# Changing a nanobody against a HicB-like antitoxin

The surface this nanobody covers spans strands carrying H11, W19 and M29, loops around E14 and P26, and a helix ending near Q58. It belongs to a HicB-like antitoxin domain-containing protein from Bacillota.

Target sequence: MQKLFYPAIFHKAEEGGFWITFPDIPECMTQGDDMQQSYEMAVEALGLALASREEEKQEIPAPSEPCKFKVSDDEFCVVIEFDMLAYKKRTNSKAVKKTLSIPEWLNEEASALGINFSQVLQEALMQKVGIK

Starting nanobody: QVQLQESGGGLVQAGGSLRLSCAASGRIDSIIFSGWYRQAPGKERELVATIGIYDGTYYADSVRGRFTIARDNAKNTVYLQMNSLNPEDTAVYYCNALARLRDGSYIHEYWGQGTQVTVSS

Predicted complex (target, then binder):
């Protein structure tokens, strides 16, 4: 999977810190109290917005070229890296063990077919949480 | 100071349509409309639709295909066309924007006061 690099516009805020917008992703807006927190909030907001779009089967827009944006003296462009696979690994990558019960006839039929129970369960759960 | 004023709300029968407007006033140097939110009684405010500086749009699943967001930069106004309304769309609708005044160097977040939309069955 490839990494994507989205431009973010950092706008100086009256209370200190920055408001952050993403020209390519209009719903993605956040703020931070200083430069470090603002960068961290931008990375998190970008990840949440793009993961939400993917889950809702909406288009993931191609990143714009950063040099095409005019900025005021109190604004600047920061390129934010996004990697969907890394995001998913970071947010839900640990395997946990669950003990479950299923009807005996179903266990026998599925086992006879060589079905990977963990894989089927994961696929079904991903579908259900994505529908939400 | 920027003021956002919503209009176009009201009572409508299910299946009907409304068009909301959000006009920004003030000595504005620059403005970015983020979009429309709504809040039904006893619920949290939720995002409805957004429009970007290059007219890219986003819609919540519950309204996609029924609502259309558009803006008129000459009038500093954003519109929400709401079609095929159902009772679940009943809420106070708010617009939201970031703006900078001509006399100020810093950007601020602004919210409108809200406009009621009521959809009867």
């Amino acid at each position: 999977m490839q990494k994507l690099f989205y431009p973010a516009i950092f706008h100086k805020a009256e209370e200190g810190g920055f408001w952050i917008t993403f020209p390519d992703i209009p719903e993605c807006m956040t703020q931070g109290d200083d430069m470090q927190q603002s960068y961290e909030m931008a990375v998190e907001a970008l990840g949440l917005a793009l993961a939400s779009r993917e889950e809702e089967k909406q288009e993931i827009p191609a990143p714009s070229e950063p040099c095409k944006f005019k900025v005021s003296d109190d604004e600047f462009c920061v390129v934010i890296e996004f990697d969907m696979l890394a995001y998913k690994k970071r947010t839900n990558s640990k395997a946990v063990k669950k003990t479950l019960s299923i009807p005996e006839w179903l266990n026998e039929e599925a086992s006879a077919l060589g079905i990977n129970f963990s894989q089927v369960l994961q696929e079904a759960l991903m579908q259900k949480v994505g529908i939400k | 100071q920027v003021q956002l004023q919503e209009s176009g709300g009201g009572l409508v029968q299910a299946g009907g349509s409304l068009r909301l407007s959000c006009a920004a006033s003030g000595r504005i140097d620059s403005i970015i409309f983020s979009g429309w939110y709504r809040q039904a009684p006893g619920k949290e405010r939720e995002l409805v639709a957004t429009i970007g500086i290059y007219d890219g749009t986003y819609y919540a699943d519950s309204v996609r295909g029924r609502f259309t967001i558009a803006r008129d930069n000459a009038k500093n106004t954003v519109y929400l066309q709401m079609n095929s309304l159902n009772p679940e769309d009943t809420a106070v609708y708010y617009c939201n924007a970031l703006a900078r005044l001509r006399d100020g160097s810093y950007i601020h977040e602004y919210w409108g006061q809200g406009t009621q939309v009521t959809v009867s069955s």

Numbering runs sequentially along each chain and follows no antibody scheme. The structures and effects on binding are computed, so they are presumably sensible estimates, but none is a measurement.

## Design 1: F33N

F33, in the binder's CDR1, has no consistent target contact. What does asparagine do here?

Result: The change is expected to help and is kept. N33 hydrogen-bonds to the backbone of target P26 and rests against M29. That bond probably outweighs the contacts lost by binder T50, Y58 and L98.

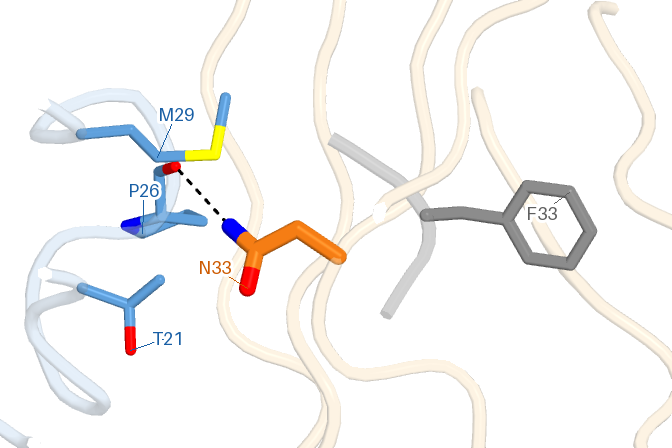
F33N is shown with target T21, P26 and M29, the old side chain gray, the new one orange and the target blue. Only one of the repeated predictions is pictured each time, with dashes for its possible hydrogen bonds; the text goes by what most predictions agree on, which may be fewer bonds.

## Design 2: Y106T

Y106 in CDR3 lies along target K12, A13 and E14. How does threonine compare?

Result: Threonine is expected to hurt, so Y106 stays. It touches the same residues, but probably covers them less fully than an aromatic ring.

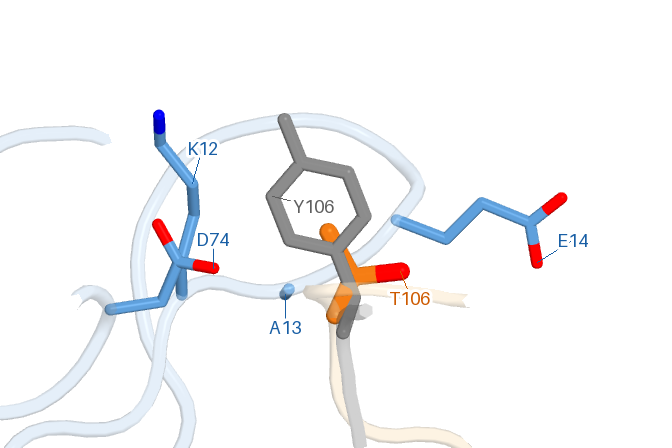
Y106T appears with target K12, A13, E14 and D74.

## Design 3: I32V, G56D and L98S

Binder I32 (CDR1) contacts target H11 and T21, G56 (CDR2) grazes target P26, and L98 (CDR3) meets target W19. What follows from valine, aspartate and serine, respectively?

Result: The combination is expected to hurt badly and is dropped. No reliable binding arrangement emerges. Lost hydrophobic surface is a plausible cause, but no single change can be blamed.

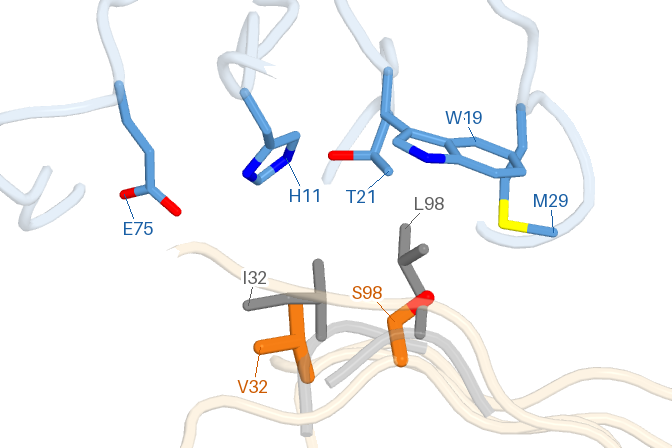
I32V and L98S are overlaid on the earlier pose, near target H11, W19, T21 and M29.

## Design 4: Y59L

Y59 in CDR2 hydrogen-bonds through its backbone to target Q58. What happens with leucine?

Result: Little difference is expected, and Y59 stays. L59 only brushes target Q58, suggesting that the tyrosine ring contributes little.

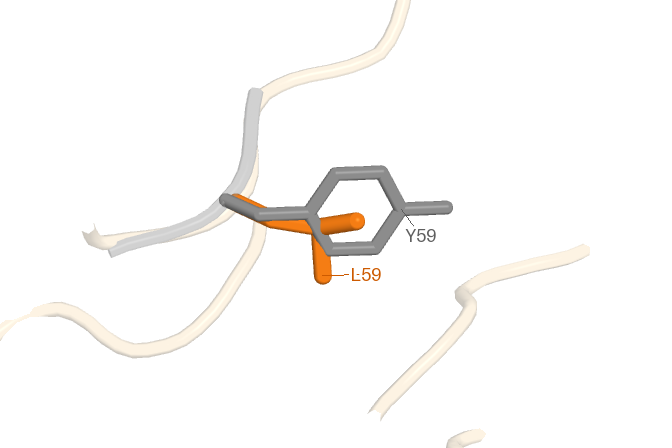
Y59L is shown in close-up.

## Design 5: G56I

Binder G56 has no side chain and hardly reaches target P26. What does isoleucine do?

Result: It is expected neither to help nor to hurt, and is not kept. I56 presses against target D24 and P26, so added contact alone seems insufficient here.

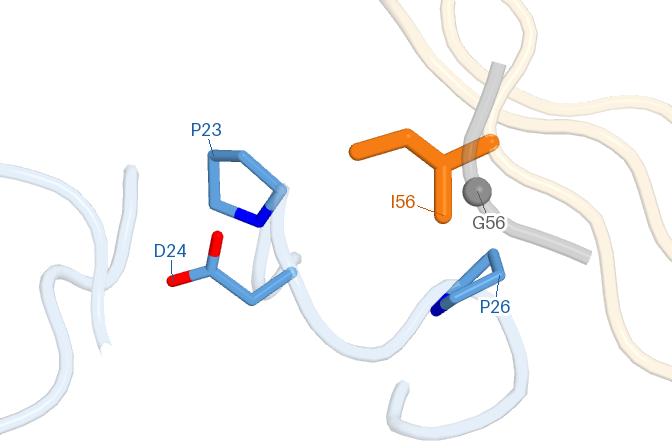
G56I appears with target P23, D24 and P26.

## Design 6: L98V

Binder L98 sits against target W19. How does the shorter valine fare?

Result: Shortening is expected to hurt, and leucine remains. The binder adopts a different pose, with V98 against target L48. Valine may lack the reach to hold the original fit.

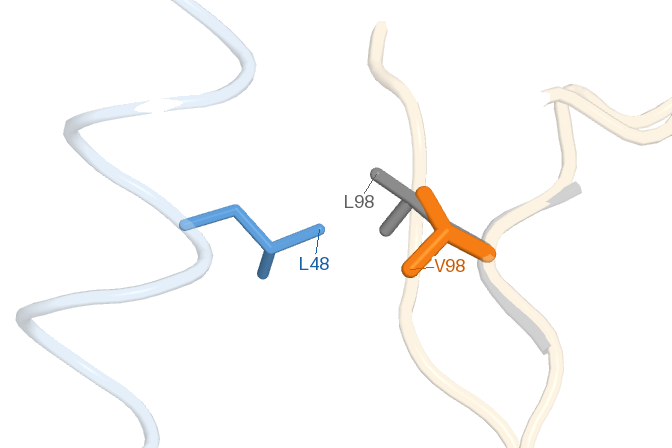
L98V is shown with target L48, the two binders overlaid.

## Design 7: N33M, Y58E and Y106N

Binder N33 bonds to the backbone of target P26 and touches M29. Y58 in CDR2 meets target E27, and binder Y106 covers target K12 to E14. What do methionine, glutamate and asparagine do together?

Result: They are expected to hurt greatly and are discarded. The binder cannot be placed with confidence. Methionine cannot donate asparagine's hydrogen bond, glutamate may repel target E27, and aromatic surface disappears; any of these could contribute.

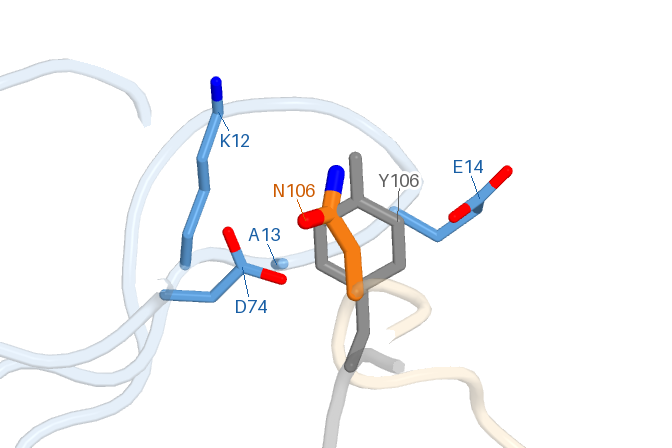
Y106N appears with target K12, A13, E14 and D74.

## Design 8: G56S

In the best design so far, G56 still just grazes target P26. What does serine do?

Result: Serine is expected to help and is carried forward. S56 hydrogen-bonds to the backbone of target P23 and touches D24 and P26, while binder Y54 loses contact with P23. Isoleucine also reaches D24 and P26 without benefit, so the hydrogen bond is the likely gain.

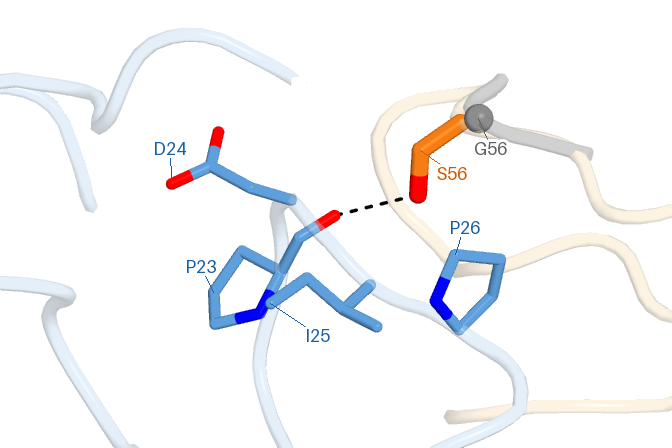
G56S is shown beside target P23, D24, I25 and P26.

## Design 9: Y106R

The ring of binder Y106 rests on target K12, A13 and E14. How does positively charged arginine compare?

Result: Arginine is expected to hurt severely, and tyrosine stays. The prediction finds no dependable pose. Although arginine could pair with target E14, it may cover this patch poorly or be repelled by K12.

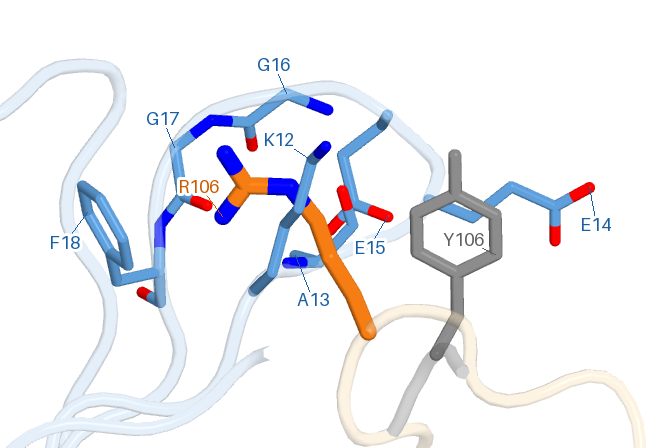
Y106R is overlaid on the earlier pose, beside target K12 through F18.

## Design 10: I53E, G104T and I107A

Binder I53 (CDR2) and G104 (CDR3) make no lasting target contact, while I107 (CDR3) lies against target H11 and W19. What comes of glutamate, threonine and alanine?

Result: Together they are expected to help, and all are kept. A107 gives up target H11, retains W19, and forms backbone-to-backbone hydrogen bonds with K12 and E14. Binder T104 skims target D74, and binder E53 has no regular partner.

Elsewhere, binder Y58 and R64 gain contacts with target Q58, as does Y106 with target D74, while binder I32, N33 and S105 lose some packing. Alanine may let CDR3 settle closer to the target backbone, but its effect is not isolated.

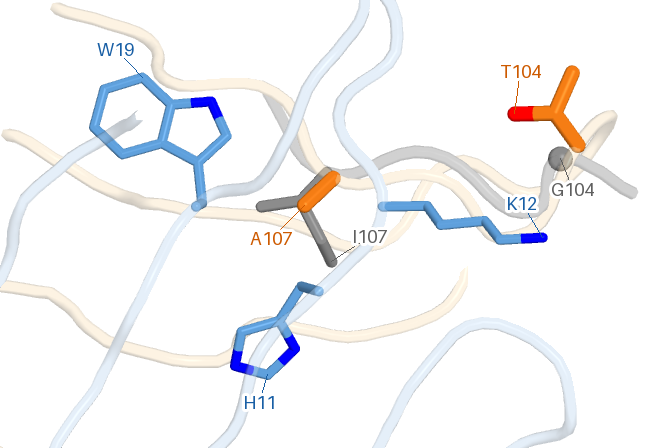
I107A and G104T appear with target H11, K12 and W19.

## Design 11: Y54W, T104K and S105M

Y54 in CDR2 touches target P23 and F69 and hydrogen-bonds to the backbone of K70. In CDR3, T104 and S105 skim target D74. How do the larger tryptophan, lysine and methionine fare?

Result: This set is expected to hurt and is left behind. W54 contacts target I9, P23 and F69 but lacks the K70 bond. Binder K104 has no stable contact, M105 grazes target K12 and D74, and binder Y106 loses D74. The missing bond is one possible cause.

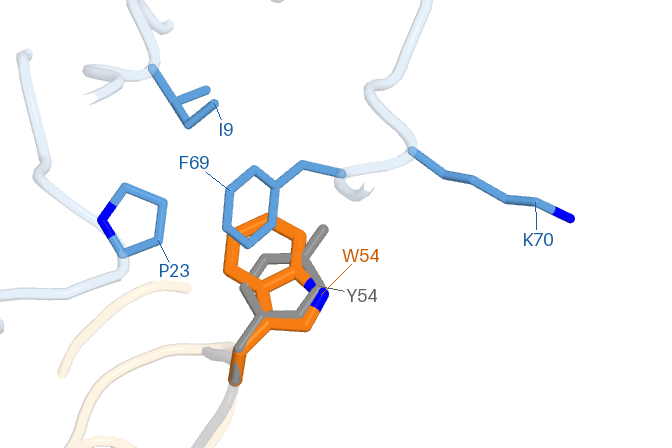
Y54W is shown among target I9, P23, F69 and K70.

## Design 12: N33S, Y58Q and Y59K

Binder N33 bonds to the backbone of target P26. Binder Y58 contacts target E27, R53 and Q58 and bonds to E56, while the backbone of binder Y59 bonds to target Q58. What happens with serine, glutamine and lysine?

Result: These changes are expected to hurt a great deal, and none is kept. Binder S33 only brushes target M29, and K59 only brushes target Q58. The new glutamine touches target P26, E27 and R53 and bonds to Q58. Losing the original hydrogen bonds may explain the decline, though the changes cannot be separated.

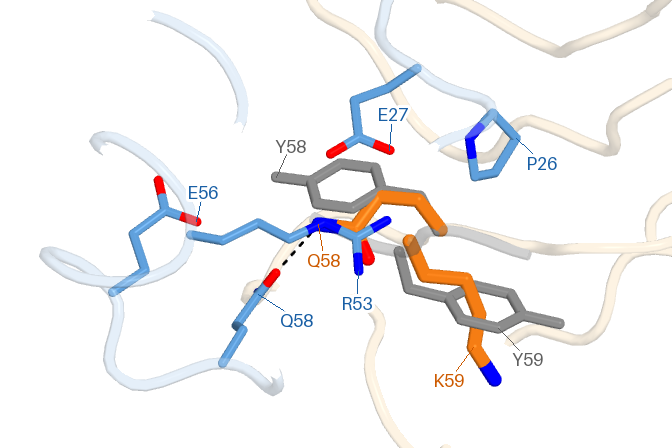
Y58Q and Y59K appear with target P26, E27, R53, E56 and Q58.

## Design 13: L98W

In the best design so far, L98 contacts target W19 and M29. What does a bulky tryptophan do?

Result: It is expected to hurt badly, so L98 stays. W98 meets target W19 and T21 but leaves M29, and binder A107 loses its backbone bond to target K12. The ring may push CDR3 out of place. With the valine result, this suggests a site sized for leucine.

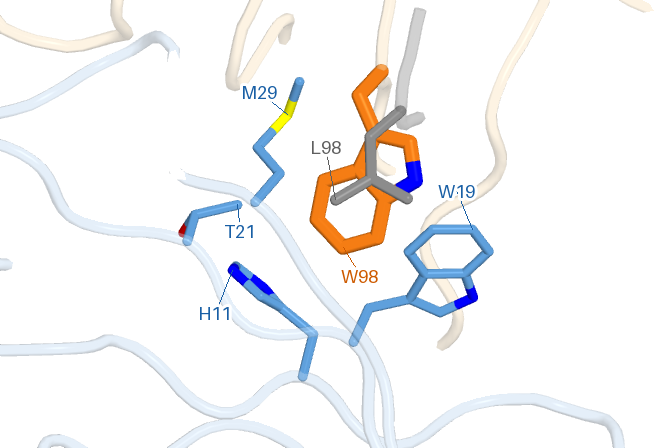
L98W is shown with target H11, W19, T21 and M29.

## Design 14: Y106W

Binder Y106 now covers target K12, A13, E14 and D74. How does tryptophan compare?

Result: The expected effect is about neutral, and tyrosine is retained. W106 touches target K12, E14 and D74 and hydrogen-bonds to D74, but leaves A13. Given the threonine and arginine results, an aromatic face seems to be what matters.

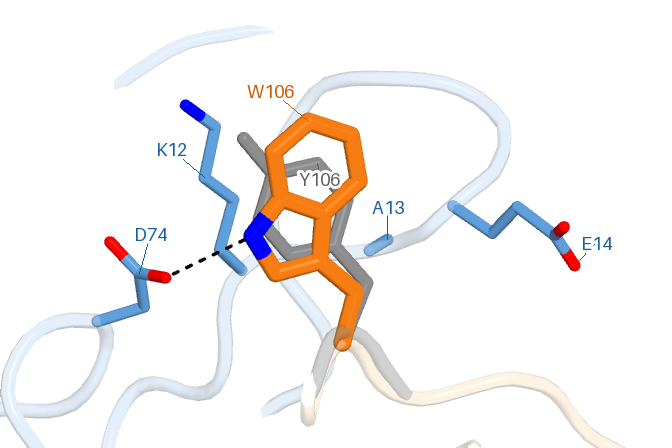
Y106W appears with target K12, A13, E14 and D74.

## Design 15: N96K, S105I and A107V

In CDR3, N96 grazes target M29 and S105 grazes target D74. Binder A107 touches target W19 and pairs with the backbone of K12 and E14. What do lysine, isoleucine and valine do?

Result: The group is expected to hurt and is not adopted. K96 still hardly reaches target M29, while I105 rests on target D74. V107 contacts target H11 and W19 and keeps the K12 bond, but loses the E14 bond. This fits a preference for a small residue at binder position 107, without proving it.

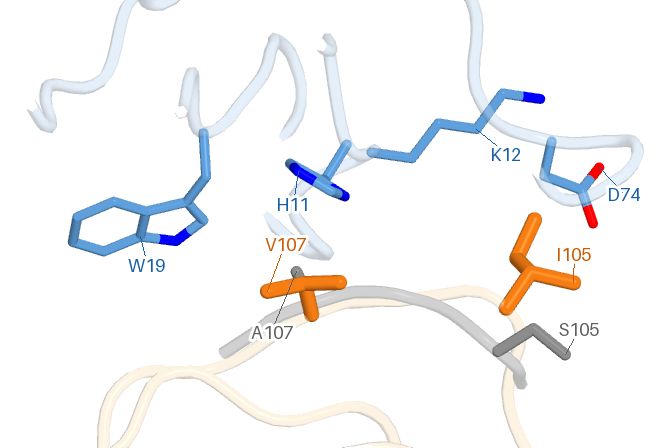
A107V and S105I are shown with target H11, K12, W19 and D74.

## The design with F33N, I53E, G56S, G104T and I107A

Design 10 is the best overall. Its modelled interface is confident, and it is predicted to bind far better than the starting nanobody.

Final sequence: QVQLQESGGGLVQAGGSLRLSCAASGRIDSIINSGWYRQAPGKERELVATIGEYDSTYYADSVRGRFTIARDNAKNTVYLQMNSLNPEDTAVYYCNALARLRDTSYAHEYWGQGTQVTVSS

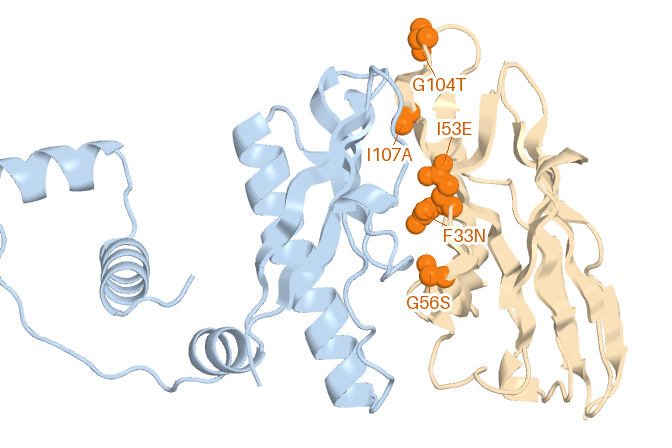
The whole complex shows the target in pale blue, the binder in pale orange and side chains that differ from the start as orange spheres.

## What this target wants from a binder

The predictions favor compact polar side chains that bond to the backbone of the target's P23 to P26 loop: asparagine at binder position 33 and serine at 56. In CDR3 they favor leucine at 98, against target W19 and M29, and tyrosine or tryptophan at 106, over target K12 to E14.

Alanine at binder position 107 and the hydrogen-bonding tyrosines at 54 and 58 also appear favored, though that evidence comes only from combined changes. Binder position 59 tolerates leucine.

The changes to avoid are shrinking or enlarging L98, removing the aromatic ring at 106, and probably adding bulk that disturbs the pairing of CDR3 with the target backbone.